Designing a minibinder against an ABM domain-containing protein from Desulfobacterales

A binder at this site had to satisfy two kinds of chemistry at once. The target, an ABM domain-containing protein from Desulfobacterales, offered a strand edge with backbone groups open to hydrogen bonding, surrounded by aromatic rings that favor burial and positively charged side chains that need water or a polar partner. The structures and all effects on binding came from a structure prediction model, so they are presumably reasonable guesses, but none was measured.

Target sequence: MQWTEIIHVRAFSQDFRERALEEAQELSLTGAPEALEAITLWRRSDLPTDLNIVLRWSEQQDQQAHSSVGLQLAKSFSRFGWVSHSMWSDPKGIGKTDHAKRALNMDDAQEVKLTLP

Starting binder: MNEVEKLIELLKKRGLLSEDLLEELEKWANLDDVEIEKFKFEGVTSVRLSSKDNKPKSDYLYIPIEEDDQ

Predicted starting complex, target first:
Amino acid sequence: MQWTEIIHVRAFSQDFRERALEEAQELSLTGAPEALEAITLWRRSDLPTDLNIVLRWSEQQDQQAHSSVGLQLAKSFSRFGWVSHSMWSDPKGIGKTDHAKRALNMDDAQEVKLTLP
Amino acid sequence: MNEVEKLIELLKKRGLLSEDLLEELEKWANLDDVEIEKFKFEGVTSVRLSSKDNKPKSDYLYIPIEEDDQ
Repeated sequence: MQWTEIIHVRAFSQDFRERALEEAQELSLTGAPEALEAITLWRRSDLPTDLNIVLRWSEQQDQQAHSSVGLQLAKSFSRFGWVSHSMWSDPKGIGKTDHAKRALNMDDAQEVKLTLP
Repeated sequence: MNEVEKLIELLKKRGLLSEDLLEELEKWANLDDVEIEKFKFEGVTSVRLSSKDNKPKSDYLYIPIEEDDQ
């Protein structure tokens, strides 16, 4: 079962959002649990205070609650504003579309270094 | 009396309550069993709100309540 952990930062100002993004860009998967497949960073296009830090977890997890990585990130990034921290899972289903197969095949994304104080 | 309402007053008093945050906190004030945990990270004191009422998607809300503390 694959799941997504979202850390949504609504920063105090656009300047704080950019500071948060600069710090988030230094995140790395080095030393992170193997189950953490990717971290992606998103600016909200219609609201300049908002940043999403999105963690994608492998389907090996039976986690029901927030991850320790996610908890650390949410605590760290609350310095920049208020943070909503949520967990999302895809229910297992019978895929009939090529889009589902192609979506599962986007692996090579990156690497953000996970170094937290 | 409500713990979330006390938090709203604290944030208002400290100038940390934006319009968007108030709107969100009013939703949280309507939830039962909200837990508020205080924590400090890199000199910033914050609170984390959690509630059993958000069950299938357990959201946490983190809010800084002061920038620097002893």

In the starting model, the binder's third strand paired with the target's, Y60 bonding to the backbone of target H85 and Y62 to that of target V83. From the binder's second helix, L21 and E24 lay against target W82, and D20 formed a salt bridge with target R10. Binder F39, F41, E42, V44 and S46 faced the target helix bearing K75, S76, S78 and R79. Mutations below are all in the binder, and each mutant was built from and compared with the best design so far.

The K57→Q and I63→V mutations boosted predicted affinity. Loop residue K57 had no stable partner, whereas the neutral glutamine lay against target W88. Position 63, in the third strand, only grazed target W82 with either side chain. The new contact may have helped, but the two effects could not be separated. Both mutations were kept.

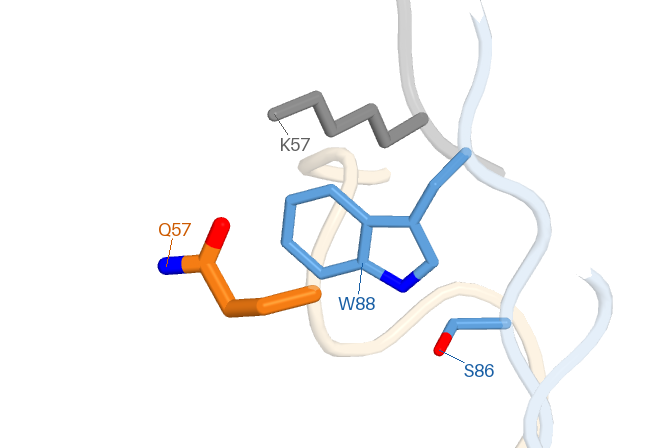
K57→Q near target S86 and W88, with the old binder laid onto the new pose, the old side chain gray, the new one orange and target residues blue. Throughout, dashed lines are the polar contacts of just the one model drawn; only those that persist from model to model count as bonds in the text.

With S58→G and D68→P, modelled binding improved. S58, in the loop before the third strand, had only brushed target S86, while glycine made a backbone hydrogen bond to target H66. In the tail, previously unengaged position 68 now set a proline ring against target F12 and F16, a plausible fit for that nonpolar patch. This mutant became the best design so far.

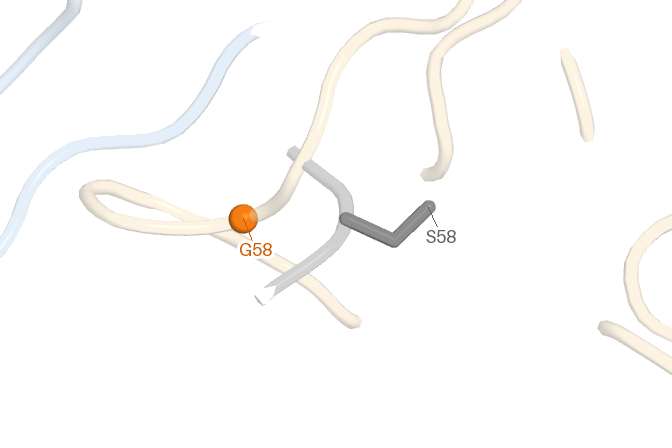
S58→G, with the old binder laid onto the new pose and no target residue close enough to draw.

All told, the F41→S and Y62→H mutant was predicted to bind far more weakly. Serine hardly reached target K75 and S76, which the first-strand phenylalanine had covered. Histidine preserved the strand pairing and the packing on target A74, K75 and V83, but lost tyrosine's packing and hydrogen bond with target H85. The lost coverage probably outweighed a new hydrogen bond from binder E42 to target S76, and the mutant was dropped.

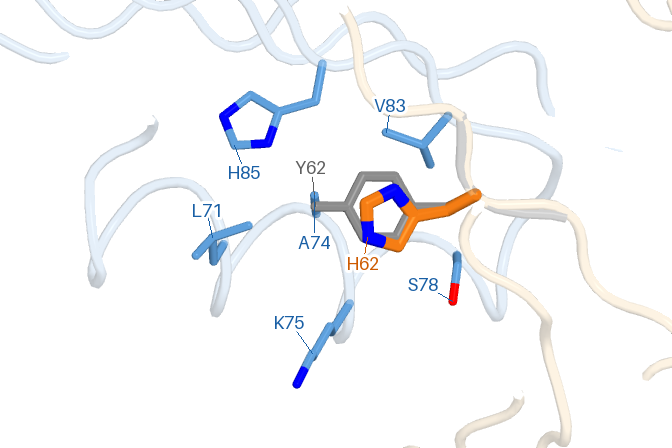
Y62→H among target L71, A74, K75, S78, V83 and H85.

F39→Y and Q70→E were expected to leave the complex about as stable. The first-strand ring stayed on target K75 and its new hydroxyl bonded to target S78, but binder S46 lost its own bond to that serine, apparently an even trade. The terminal glutamate made a backbone hydrogen bond to target R19, which glutamine had only skimmed. Neither mutation was kept.

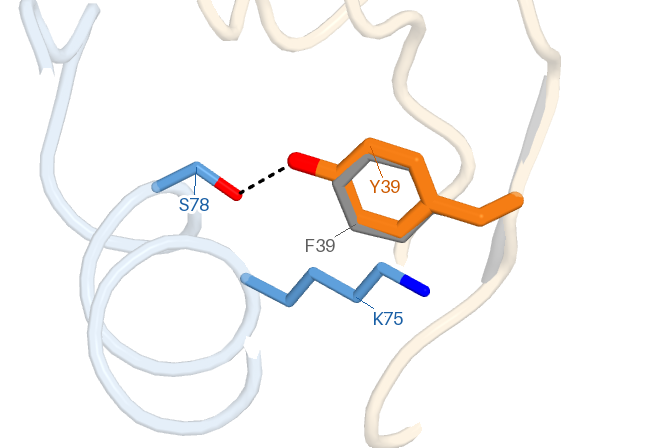
F39→Y beside target K75 and S78.

Once L21→F and E42→A were introduced, the modelled interaction weakened sharply. Phenylalanine retained leucine's contact with target W82 and also reached target R10. Alanine, however, gave up the loop glutamate's salt bridge and packing with target R79. Binder Y62 also parted from target H85, and binder S46 from target S78. The lost charge pair was a likely contributor, and the mutant was discarded.

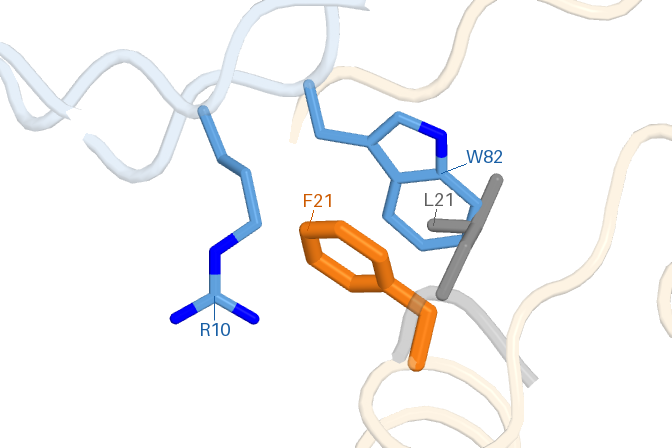
L21→F beside target R10 and W82.

The Y62→K and D69→W mutations hurt predicted binding badly. The model could not place this mutant reliably, so its contacts were unknown. D69 had only grazed target F16 and R19, whereas Y62 had been central. A flexible cation beside target K75 would plausibly be a poor substitute for that ring. Both mutations were rejected.

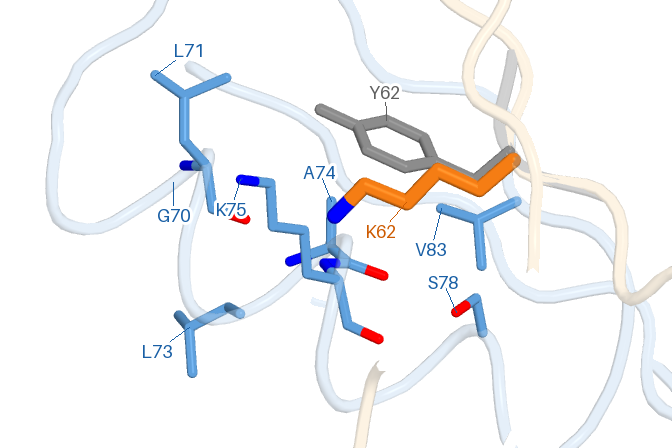
Y62→K laid onto the earlier design's pose, near target L71, A74, K75, S78 and V83.

The V63→I and P68→D mutations, both returns to starting residues, compromised predicted affinity. Aspartate lost proline's contact with target F12 and F16, while isoleucine, like valine, scarcely met target W82. The tail contact was the visible difference, but an effect of the bulkier strand residue could not be excluded. V63 and P68 stayed.

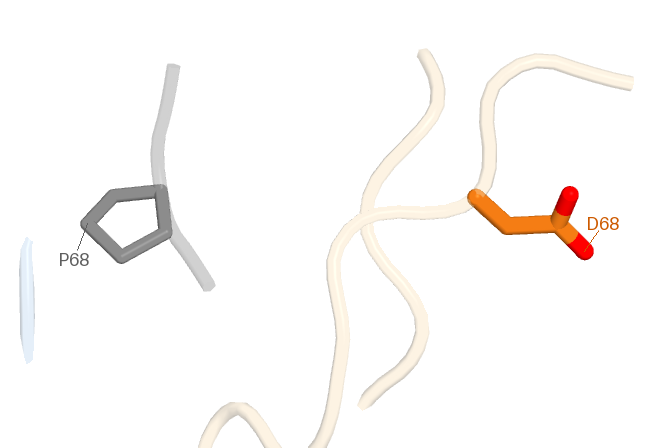
P68→D, with the old binder laid onto the new pose and no target residue near enough to show.

With L21→R and Q57→S, computed binding was essentially unaffected. Arginine still lay on target W82 and bonded to the backbone of target R10, at the price of bringing two positive charges together. Serine gave up the packing that Q57 by then made on target W3 and M87. Binder L17, L25 and V63 closed in on target W82, perhaps offsetting losses that included the hydrogen bond from binder Y62 to target H85. The mutant was not adopted.

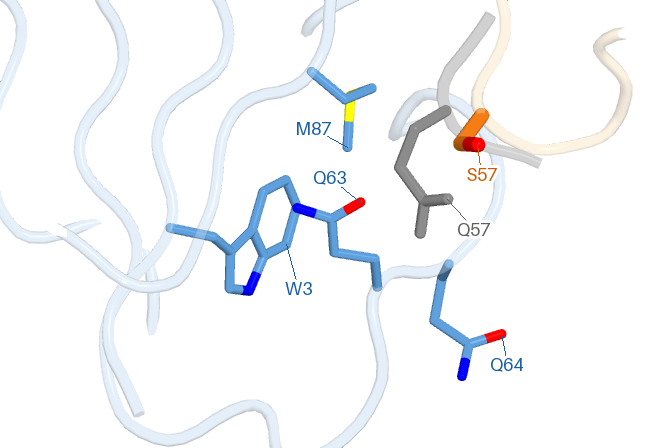
Q57→S near target W3, Q63, Q64 and M87.

The Y62→S and D69→R mutant bound far more weakly in the prediction. Serine kept the backbone bond to target V83 but none of tyrosine's side-chain contacts, and R69 merely brushed target F16. Binder R48 also came near the like charge of target K75. Strand pairing apparently could not compensate for the missing ring, and the mutant was dropped.

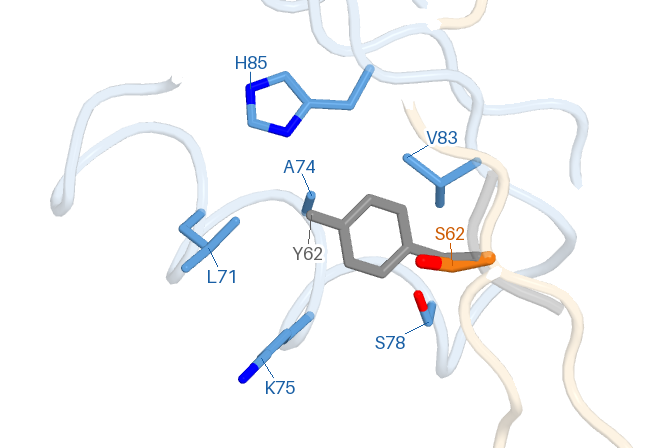
Y62→S among target L71, A74, K75, S78, V83 and H85.

F39→Y with P68→D was expected to leave the complex largely unchanged. Tyrosine again displaced binder S46 as the partner of target S78, and aspartate again let go of target F12 and F16. Losing proline was therefore tolerable here, which cautioned against blaming it alone when it had accompanied V63→I. Neither mutation was carried forward.

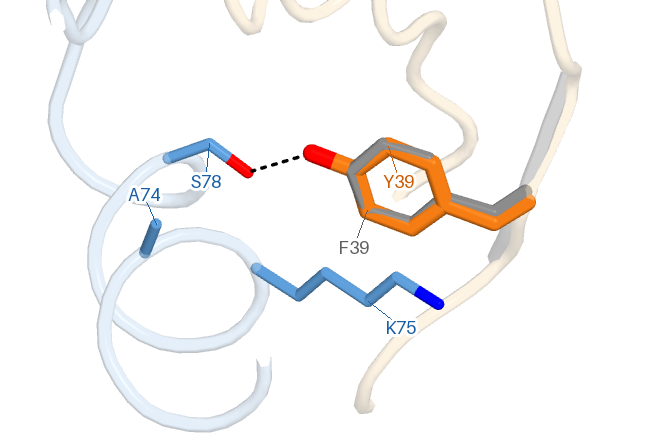
F39→Y near target A74, K75 and S78.

After L21→A and P64→N, the predicted interaction weakened greatly. Alanine still touched target W82. At the end of the third strand, asparagine stayed on target F12 and bonded to the backbone of target S78, but lost proline's packing on target G81 and W82. The salt bridge from binder D20 to target R10 also vanished. Thinner nonpolar cover may have loosened this region, and the mutant was set aside.

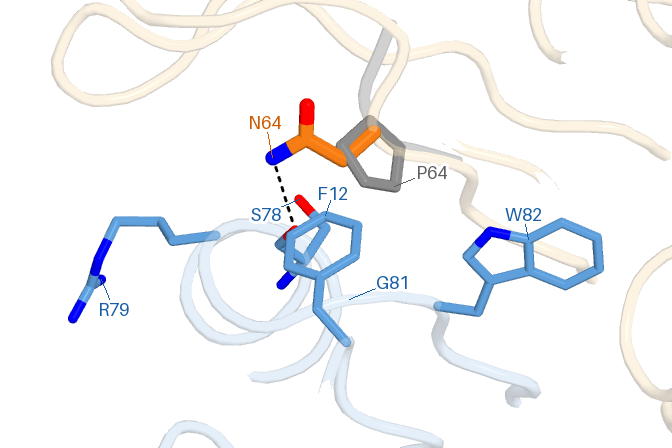
P64→N among target F12, S78, R79, G81 and W82.

Q57→R and D59→H were roughly neutral for modelled binding. Arginine only skimmed target Q64 and M87, in place of glutamine's packing on target W3 and M87. Histidine, at the start of the third strand, hydrogen-bonded to target S84, which aspartate had barely reached. Gain and loss may have cancelled, and neither mutation was kept.

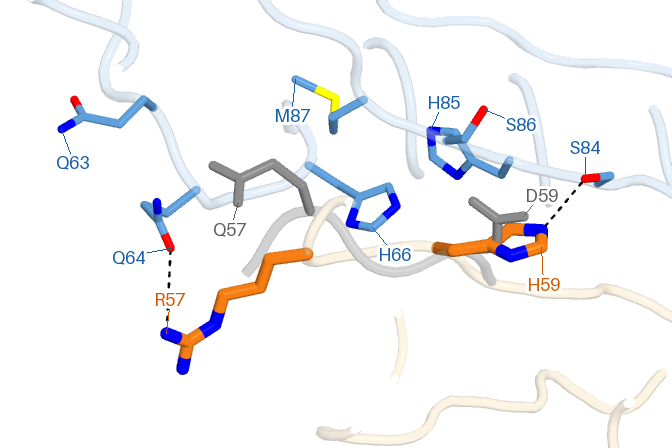
Q57→R and D59→H near target Q64, H66, S84, H85, S86 and M87.

The E42→W and P64→Q mutations severely compromised predicted affinity. No dependable pose emerged, so any explanation rested on the old contacts. Tryptophan removed the charge partner of target R79, and glutamine replaced the compact ring fitted against target F12, G81 and W82. Either could have been responsible, and both were rejected.

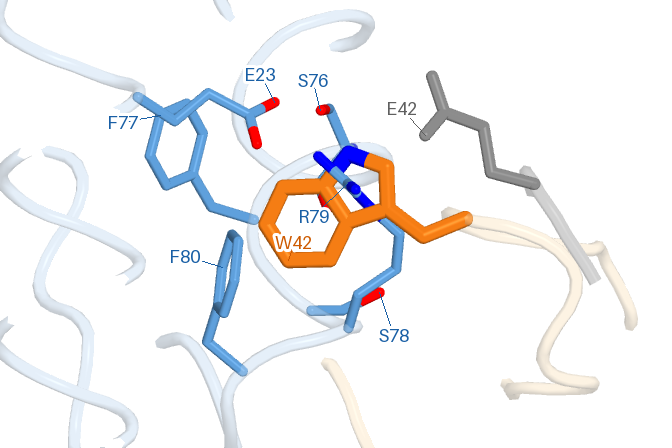
E42→W laid onto the earlier design's pose, near target E23, S76, S78 and R79.

With S46→Y and Y60→V, computed binding suffered heavily. Again the placement was too uncertain to read contacts from. A tyrosine in the second strand might have crowded target S78, where serine had made a hydrogen bond, or valine might have been too short to replace the ring lying on target H66 and L71. The mutant was discarded.

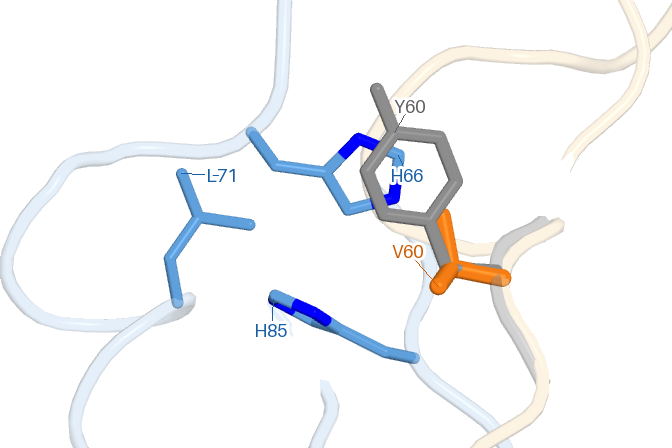
Y60→V laid onto the earlier design's pose, beside target H66, L71 and H85.

Overall, the E42→R and Q70→E mutant was predicted to bind more weakly. Arginine found a salt bridge with target E23 but put a positive charge against target R79, and binder F41 came away from target K75. E70 repeated its backbone bond to target R19. Since Q70→E had earlier been part of a neutral mutant, the charge reversal was the likelier cause. Neither mutation was kept.

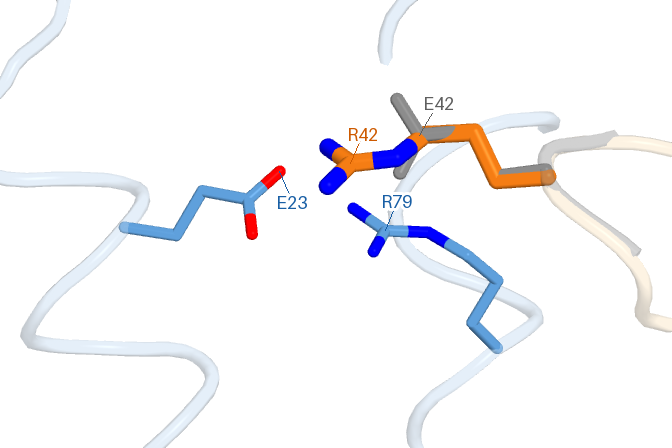
E42→R with target E23 and R79.

F41→V and Y60→L were expected to strengthen the complex. Valine held on to target K75 but not S76. Leucine preserved the strand pairing and the contact with target H66, while trading packing on target L71 for H85. Binder R48 moved near target K75 despite their like charges. The smaller nonpolar side chains may have seated better, though the contacts did not clearly explain the gain. Both mutations were carried forward.

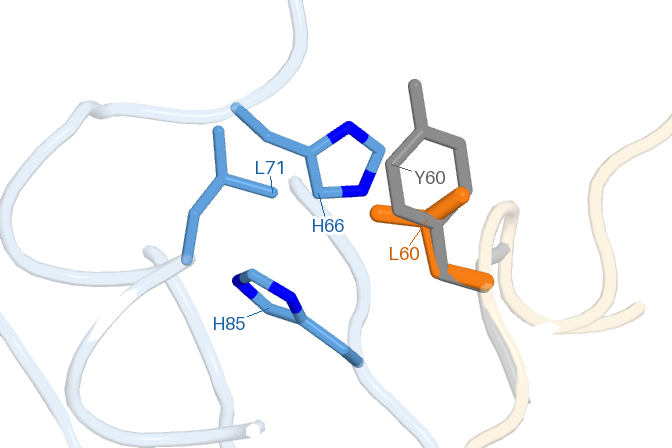
Y60→L beside target H66, L71 and H85.

Once R48→K and P68→N were introduced, the modelled interaction persisted much as before. Lysine, in the second strand, avoided arginine's close approach to target K75 and just grazed target L71. Asparagine kept target F16, lost F12 and bonded to the backbone of target R79, while binder L60 lost its packing on target H85. These exchanges seemed to balance, and the mutant was not adopted.

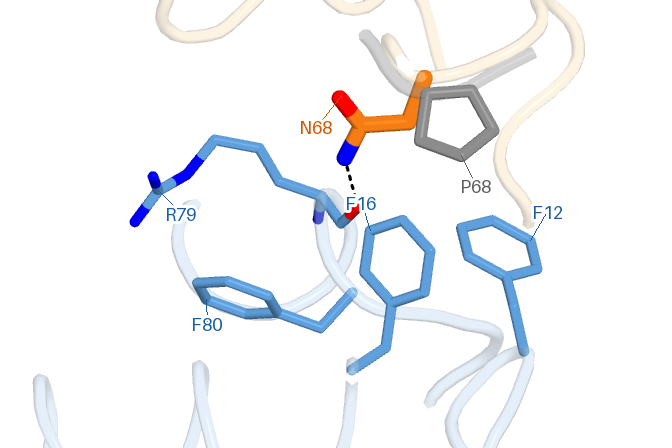
P68→N near target F12, F16, R79 and F80.

The D20→F and E42→Y mutations greatly hurt predicted binding. The rings lay against target R10 and R79 respectively, but both salt bridges were gone. Aromatic packing apparently could not replace charge pairing at these arginines, although the share of each was unknown. The mutant was dropped.

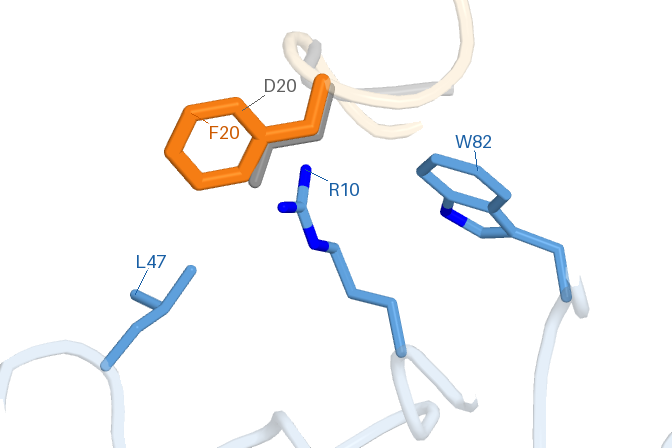
D20→F near target R10, L47 and W82.

The best design overall was the F41→V and Y60→L mutant, which also carried K57→Q, S58→G, I63→V and D68→P. It was predicted to bind far better than the starting binder, with a confidently modelled interface.

Final binder: MNEVEKLIELLKKRGLLSEDLLEELEKWANLDDVEIEKFKVEGVTSVRLSSKDNKPQGDLLYVPIEEPDQ

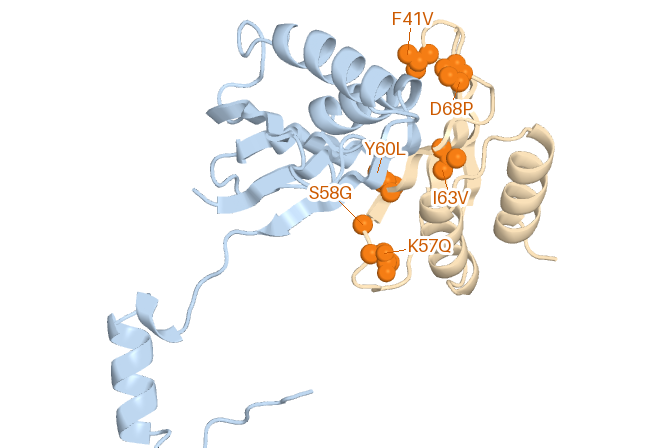
The whole final complex, with the target pale blue, the binder pale orange and side chains that differ from the start as orange spheres.

The predictions favored a binder strand paired with target V83 and H85, carrying tyrosine at 62 to cover target A74, K75, V83 and H85, and proline at 64 against target F12, G81 and W82. They also favored acids facing the target's arginines, especially glutamate at binder 42 for target R79 and, on thinner evidence, aspartate at binder 20 for target R10. Valine at binder 41 and leucine at 60 did well together, and a long or bulky side chain at 21 could cover target W82. Binder positions 39, 48, 57, 59, 68 and 70 appeared more forgiving.

The models argued against replacing binder Y62, E42 or P64, since every mutant that did so fared worse, and against combining a large residue at 46 with a short one at 60. Because mutations always came in pairs, these preferences remain inferences, firmest where different substitutions at one position gave the same result.